# Shaping a nanobody against a MarR family transcriptional regulator

A surface that mixes aromatic, aliphatic and charged side chains poses a double problem: a binder must cover the nonpolar groups while leaving the polar ones either in water or with a suitable partner. The target here, a MarR family transcriptional regulator from Bacteroidota, presented such a surface to a 117-residue nanobody.

Target sequence: MSEEEFDVMDELYFVQSFDYLKETLELGTKEILTALDSLYKQGLIKCLTAPDEECFYTVNVLEEGEKLFFLATKKGLMAHNTI

Starting nanobody sequence: EVQLVESGGGLVQPGRSLTLSCAASGFTIIDSLMGWYRQAPGKQRELVAAILDGIIHYADSVKGRFTISRDNAKNSIYLQMNSLRPEDTALYYCAANTEDEGIKQYWGQGTQVTVSS

Modelled complex:
Amino acid sequence: MSEEEFDVMDELYFVQSFDYLKETLELGTKEILTALDSLYKQGLIKCLTAPDEECFYTVNVLEEGEKLFFLATKKGLMAHNTI
Amino acid sequence: EVQLVESGGGLVQPGRSLTLSCAASGFTIIDSLMGWYRQAPGKQRELVAAILDGIIHYADSVKGRFTISRDNAKNSIYLQMNSLRPEDTALYYCAANTEDEGIKQYWGQGTQVTVSS
């Protein structure tokens, strides 16, 4: 897990919007989207269209991520806490 | 109906301690991600601590001073806050994430902690 991915996971214990991540992390938009895309492909996060509406389709995080919400999976939290 | 009710806030002097409690009803906390957030005036709400099974996480600003714990029999979580500082002044919220019937997040109404001389 990269440093950027680790920092993103710190913020995803509960559902958070992309805007929250942008305001909270000292990272640019592309860096955040790249980390989110990698985490999503590894099954470490979920994508949501609203705080209580998980996406039931495969999301292109690089293209759609700025409009979405995110939540760590249990697998993601376990990976985050092994370091 | 799910409810989270915080208690234990108050006005304390720097260096003192407080214990916050959050009683949950309408679900069993044992398999839920539980946590504490805080929000100071004019600032974004921030995660303070979270607990899920054997996983415990703290914000860097509170590590070594705050301890989250869970009592499944009382369906409650706690936040022990030691060595309180003025910058810990905030409204503290209990939060839960349940996934039994889809992802749902619940928030309490908050309990005020004020650390001041």

All structures and effects on binding described here came from computational prediction, not from laboratory measurement. Residues are numbered sequentially along each chain rather than by an antibody scheme.

In the starting complex, the nanobody's framework and its three binding loops (CDR1 to CDR3) gathered around the target loop bearing Y13, F14, V15 and Q16. CDR2 also reached the target's helical L77, M78 and N81, and CDR3 its strand residues K46, L48 and L71. Each mutant was made from the best design so far.

## I to Y at position 103

Binder I103, in CDR3, lay against target L48, E54 and L71. Judged against the starting design, the tyrosine mutant's predicted hold was looser, and it was set aside. Y103 hydrogen-bonded to target E54 and met K46 but left L48 and L71, while the salt bridges to target K46 and D52 disappeared. The large polar ring probably fitted this aliphatic patch poorly.

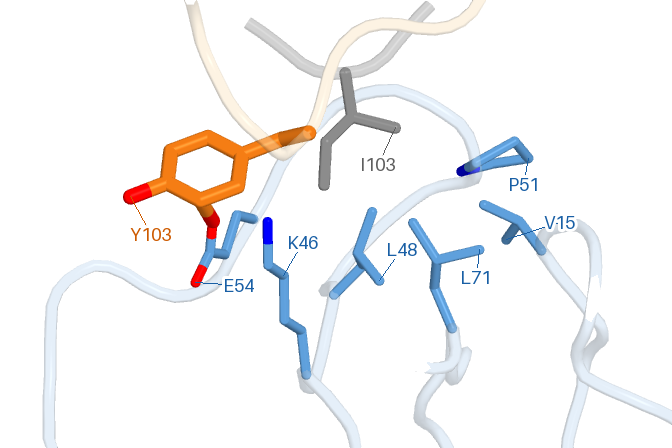
I to Y at position 103, with the old side chain gray, the new one orange, and target residues including K46, L48, E54 and L71 blue. These views use one predicted model apiece and draw its polar contacts as dashes; only those that persist from model to model count as bonds in the text.

## L to T at position 33

Binder L33, in CDR1, touched target Y13 and F14. With threonine there, the nanobody was predicted to bind better, and the replacement was carried forward. T33 retained target F14, and binder H57 gained target D10, although binder Q44 lost target E23. A smaller side chain may have let the surrounding surfaces settle together.

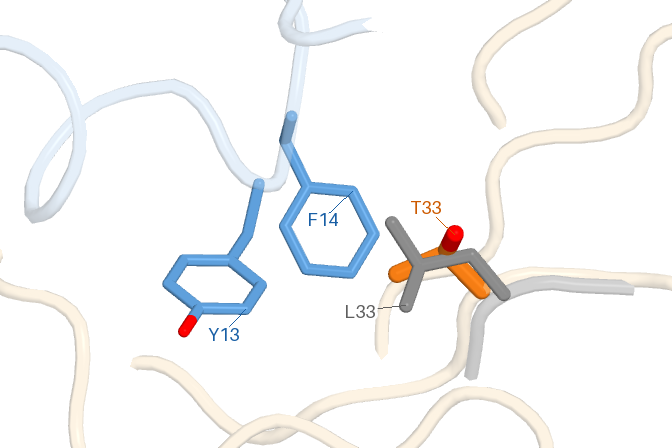
L to T at position 33, beside target Y13 and F14.

## D to S at position 100

Binder D100, in CDR3, had no consistent partner on the target. Once it became serine, the modelled interaction was essentially preserved, and aspartate was retained. Serine found no partner either, suggesting that the charge contributed little.

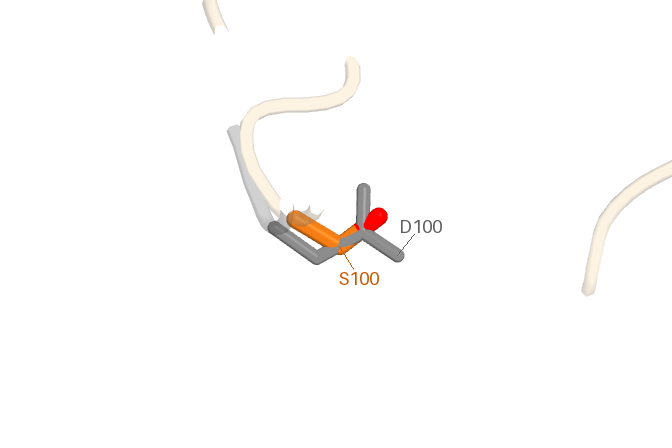
D to S at position 100, with no target residue near enough to draw.

## I to L at position 55, H to Y at 57, E to L at 99 and I to F at 103

In CDR2, I55 contacted target L77, M78 and N81, and H57 contacted target D10 and Y13. In CDR3, E99 formed the salt bridge to target K46, and I103 covered target L48, E54 and L71. Against the best design so far, this mutant's computed hold was far looser, and it was discarded.

The CDR2 replacements kept their partners, but L99 lost the bridge and F103 traded its patch for target D52. The CDR3 changes were thus the likelier cause, though neither was isolated.

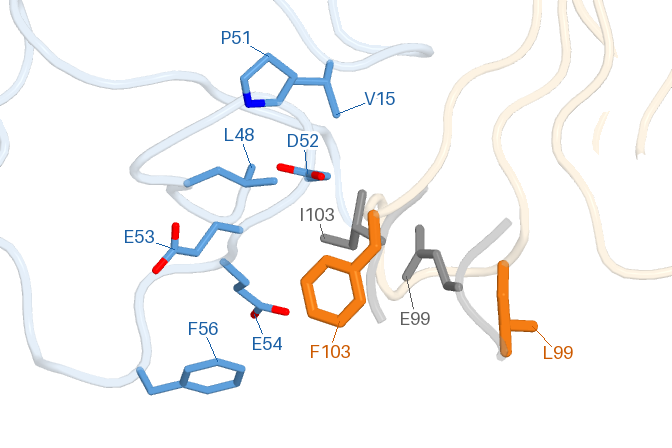
I to F at position 103 and E to L at 99, with target L48, P51, D52 and E54.

## I to L at position 55, N to S at 97, E to Q at 99 and I to V at 103

Binder N97, in CDR3, touched target F14, while I55, E99 and I103 had the partners just described. With these replacements, binding was predicted to be worse, and none was kept.

Binder L55 and S97 preserved the earlier contacts. Q99 hydrogen-bonded to target K46 and the A72 backbone and touched L71, while V103 kept target L48 and L71 but not E54. Neutral hydrogen bonds may not have repaid the lost charge pair and shorter reach.

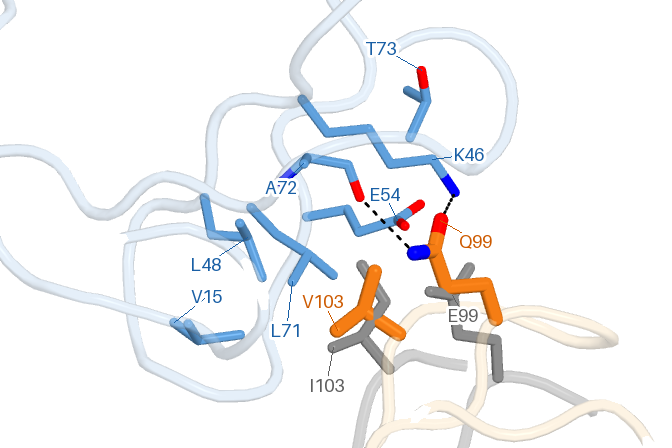
I to V at position 103 and E to Q at 99, with target K46, L48, L71 and A72.

## G to L at position 35

Binder G35, in CDR1, only grazed target F14. Once leucine was introduced, the predicted interaction was undermined, so glycine stayed. L35 reached target Y13 and F14, and binder W107 and Q105 gained contacts, but binder T33 and L47 lost target F14 and binder Q44 lost target Y20. The added bulk apparently displaced existing packing.

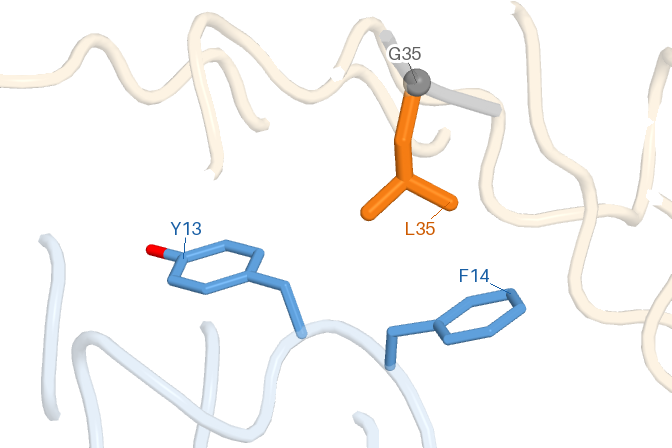
G to L at position 35, beside target Y13 and F14.

## D to G at position 31 and N to L at 97

Binder D31, in CDR1, made no lasting contact, whereas N97 rested on target F14. The double mutant's modelled hold was firmer than that of the best design so far, and both replacements were carried forward.

L97 spanned target F14 and L71, while G31 merely brushed target K74. Exchanging an amide for a hydrocarbon between nonpolar groups plausibly explained the gain, although a contribution from glycine could not be excluded.

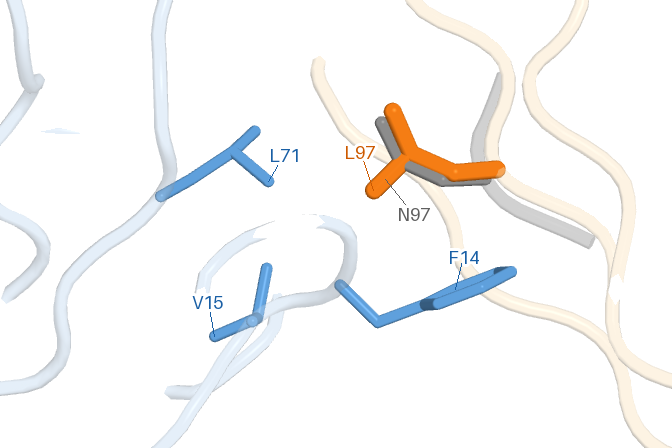
N to L at position 97, with target F14, V15 and L71.

## L to D at position 52 and Q to W at 105

Binder L52, in CDR2, lightly touched target K74 and L77. Q105, in CDR3, lay on target F14 and V15 and hydrogen-bonded to the V15 backbone. With both replaced, the nanobody was predicted to bind far worse, and the pair was dropped. No reliable binding arrangement emerged, so contacts could not explain the loss.

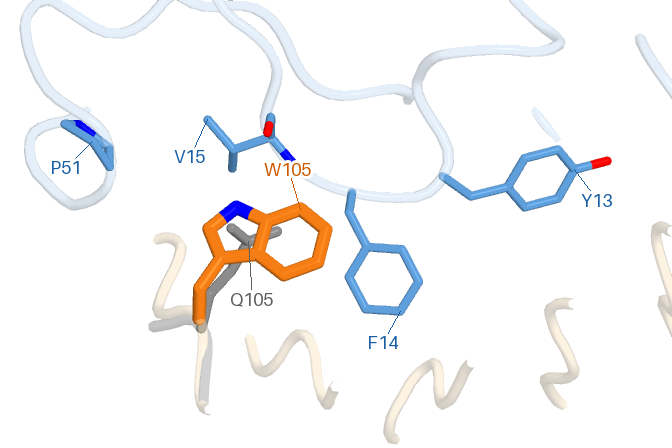
Q to W at position 105, laid onto the earlier design's pose, with target Y13, F14, V15 and P51.

## D to E at position 53

Binder D53, in CDR2, lacked a stable target contact. After it was lengthened to glutamate, the computed interaction remained about the same, and the change was not adopted. E53 did form a salt bridge with target K74, but the cost of desolvating and ordering flexible charged groups may have cancelled the attraction.

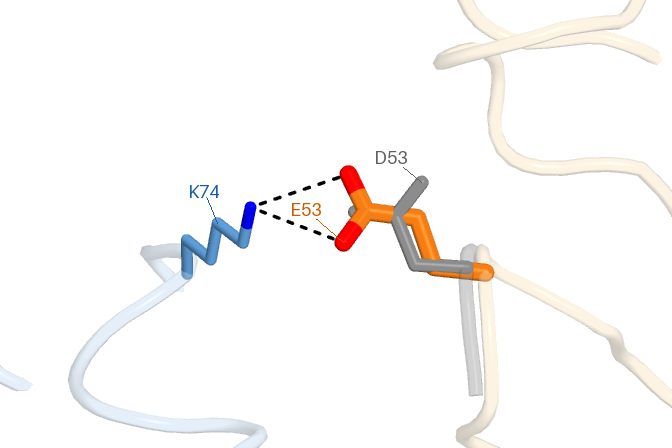
D to E at position 53, with target K74.

## S to K at position 32

Binder S32, in CDR1, did not consistently engage the target. The lysine mutant's predicted hold was neither firmer nor looser, and serine remained. K32 also went unpartnered, which probably made its charge immaterial.

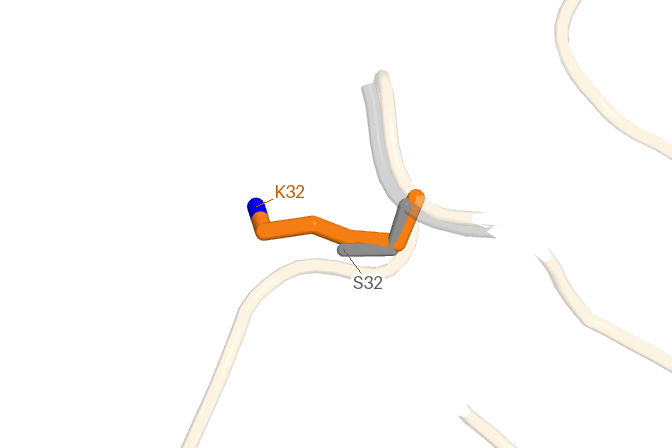
S to K at position 32, with no target residue near enough to draw.

## M to V at position 34 and A to Y at 50

In CDR1, M34 skimmed target F14, and in CDR2, A50 sat against target Y13. With both replacements, binding was expected to be far worse, and neither was kept. The mutant could not be placed on the target with confidence. Tyrosine may have overfilled a space suited to alanine, but valine could also have disturbed the nanobody's own packing.

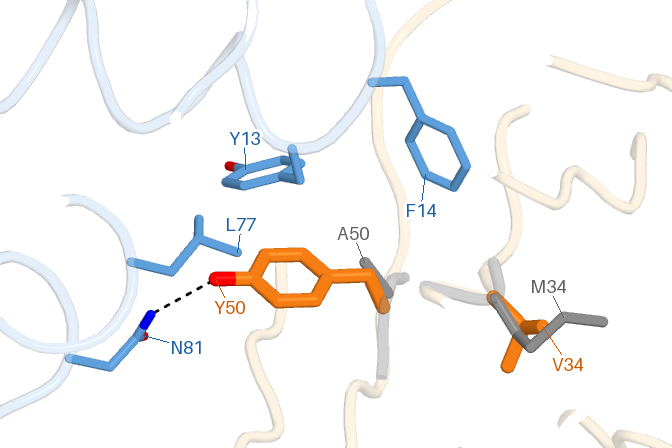
A to Y at position 50 and M to V at 34, with target Y13, F14, L77 and N81.

## T to L at position 33 and Q to E at 105

Binder T33 touched target F14, and binder Q105 engaged both F14 and V15. Once they were replaced, the modelled interaction was weakened, and the mutant was set aside.

L33 regained target Y13 and E105 kept glutamine's contacts. However, binder Y37 lost its hydrogen bond to target Q16, binder L47 left target F14, and binder H57 left target D10. Either the restored bulk or a charge beside nonpolar residues could have been responsible.

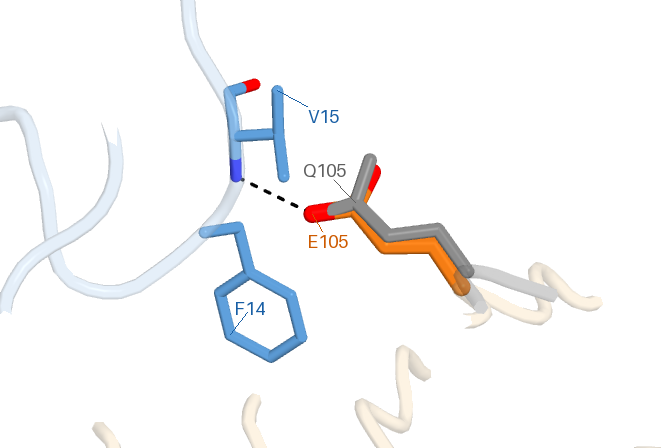
Q to E at position 105, with target F14 and V15.

## T to L at position 33, I to L at 55, H to Y at 57 and Q to E at 105

The same pair was combined with replacements of binder I55, on the target helix, and binder H57, against target D10 and Y13. Relative to the best design so far, the predicted hold was looser, and nothing was carried forward. L33 added target Y13 and Y57 lacked target D10, while L55 and E105 kept their partners. These modest shifts did not single out a cause.

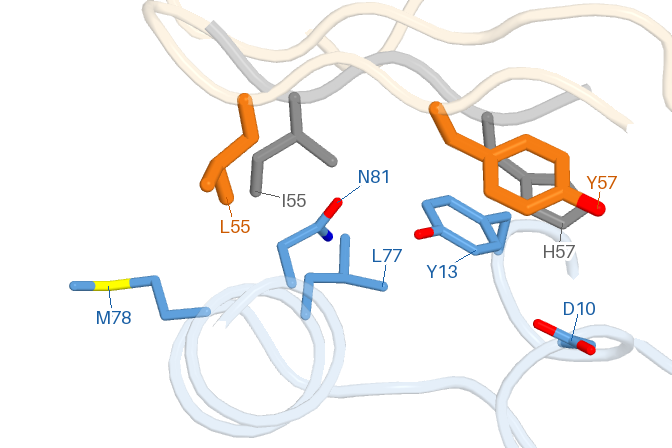
I to L at position 55 and H to Y at 57, with target D10, Y13, L77, M78 and N81.

## G to Y at position 35, A to W at 96, E to W at 99 and I to Y at 103

Binder G35 and A96 had only glancing contact with target F14, while E99 paired with target K46 and I103 covered target L48, E54 and L71. With aromatics at all four positions, the nanobody was predicted to bind far worse, and the mutant was discarded. No dependable complex was obtained, so crowding remained only a plausible explanation.

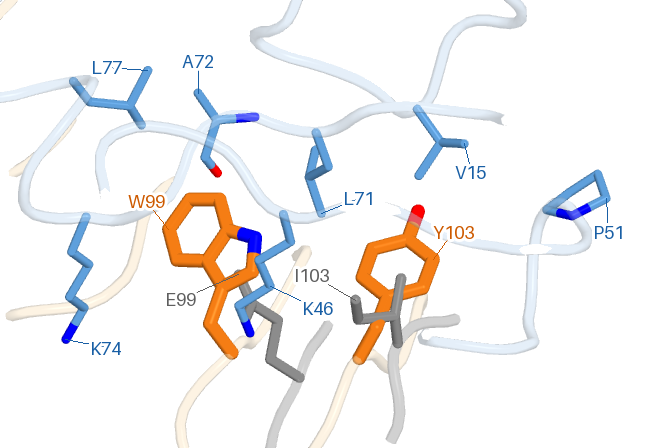
I to Y at position 103 and E to W at 99, with target K46, L71, A72 and K74.

## T to L at position 33 and L to R at 97

Binder T33 contacted target F14, and binder L97 spanned target F14 and L71. Once both were changed, the computed interaction was severely undermined, and neither change was kept.

R97 retained those partners and hydrogen-bonded to the backbones of target Y13 and A72, but burying its charge probably cost more than these bonds returned. L33 may have shared the blame: as in the other reversions, it touched target Y13 while binder position 57 lost target D10.

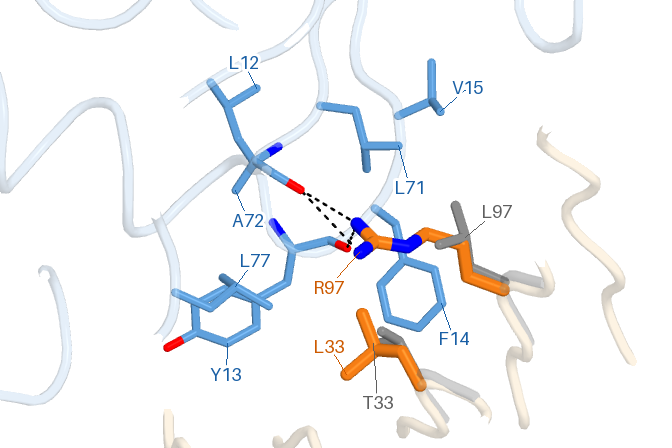
L to R at position 97 and T to L at 33, with target Y13, F14, L71 and A72.

## I to Y at position 103, alongside G31, T33 and L97

Binder I103 still lay on target L48, E54 and L71. In this background, the tyrosine mutant's predicted hold was far looser, and isoleucine stayed. Y103 kept target L71 and both contacted and hydrogen-bonded to target K46, whose salt bridge with binder E99 again vanished. The ring seemed to disrupt a neighbouring charge pair while abandoning target L48.

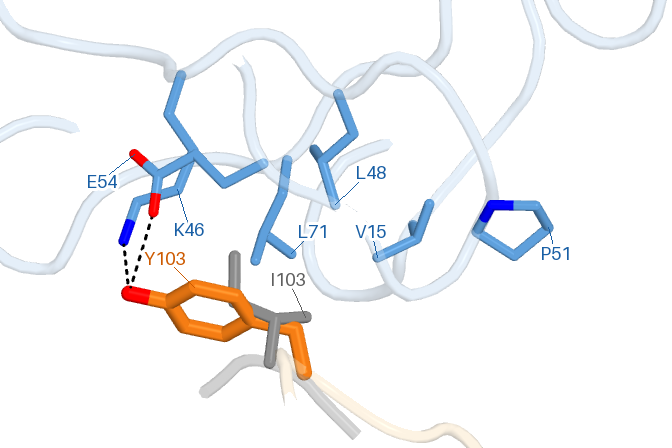
I to Y at position 103, with target K46, L48, E54 and L71.

## Q to W at position 105

Binder Q105 combined packing against target F14 and V15 with a hydrogen bond to the V15 backbone. With tryptophan as the only change, binding was predicted to be far worse, so glutamine was retained. W105 touched target F14, V15 and P51, but the hydrogen bond was gone and binder I103 lost target E54. More nonpolar surface apparently could not substitute for a well-placed amide.

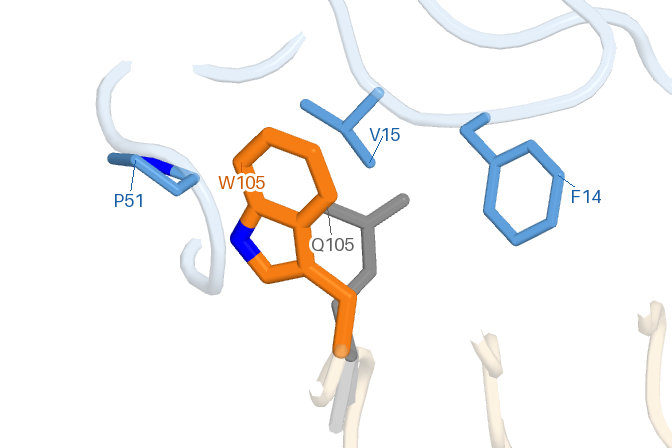
Q to W at position 105, with target F14, V15 and P51.

## I to Y at position 56

Binder I56, in CDR2, scarcely reached target N81. After the replacement, the modelled interaction was much as before, and isoleucine stayed. Y56 was equally marginal, suggesting that this position lay outside the working interface.

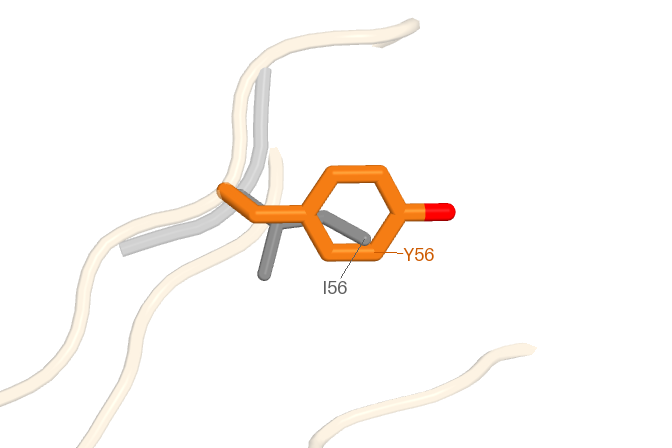
I to Y at position 56, with no target residue near enough to draw.

## S to A at position 32, L to F at 52, D to E at 53 and G to E at 54

Of these binder residues, L52 grazed target K74 and L77, and the others had no regular partner. Judged against the best design so far, the mutant's predicted hold was firmer, and all four replacements were kept.

Binder F52 now rested against target K74 and L77, and binder E53 formed a salt bridge with that lysine, while binder A32 and E54 remained unengaged. Because E53 alone had made little difference, the phenyl ring was a likely contributor, perhaps by covering the lysine's hydrocarbon stem, but its effect was not isolated.

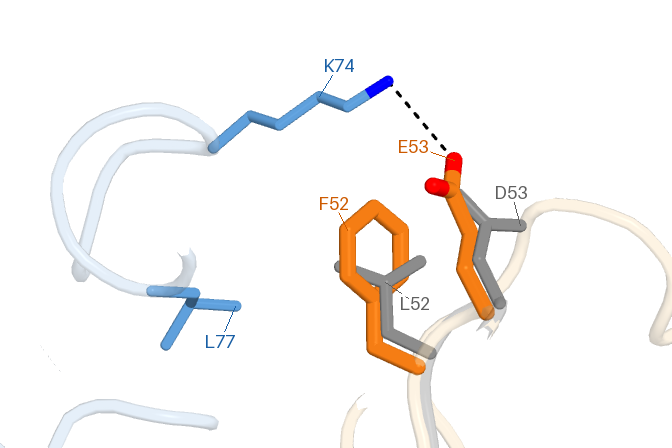
L to F at position 52 and D to E at 53, with target K74 and L77.

## The resulting design and what the target wants

This last mutant was the best overall. It had a confidently modelled interface and was predicted to bind far better than the starting nanobody, from which it differed by G31, A32, T33, F52, E53, E54 and L97.

Final nanobody sequence: EVQLVESGGGLVQPGRSLTLSCAASGFTIIGATMGWYRQAPGKQRELVAAIFEEIIHYADSVKGRFTISRDNAKNSIYLQMNSLRPEDTALYYCAALTEDEGIKQYWGQGTQVTVSS

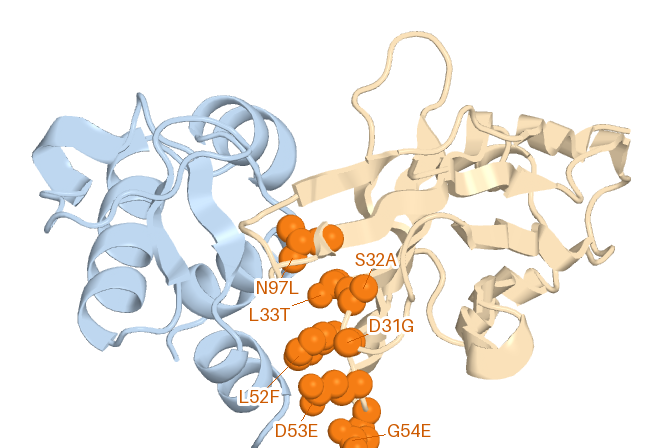
The whole final complex, with the target pale blue, the binder pale orange and side chains that differ from the start as orange spheres.

The predictions favored a close, uncrowded enclosure of target Y13 and F14, built from binder T33, Y37, L47, A50, H57, A95, L97 and Q105. Within it, they favored small residues at 33, 35 and probably 50, a nonpolar leucine at 97, and glutamine at 105 to bond with the target backbone. On one flank, the preferred designs placed aliphatic I103 on target L48 and L71 and acidic E99 opposite target K46. On the other, nonpolar F52 and I55 covered the target helix, with binder E53 facing target K74.

The predictions disfavored aromatic rings at binder positions 103 and 105 and added bulk at 35. Less certainly, because these changes came in combinations, they also disfavored bulk at 50, charge at 52, 97 or 105, and loss of the acid at 99. The single replacements at 32, 56 and 100 made little difference, and new contacts generally brought no predicted benefit when they displaced central ones.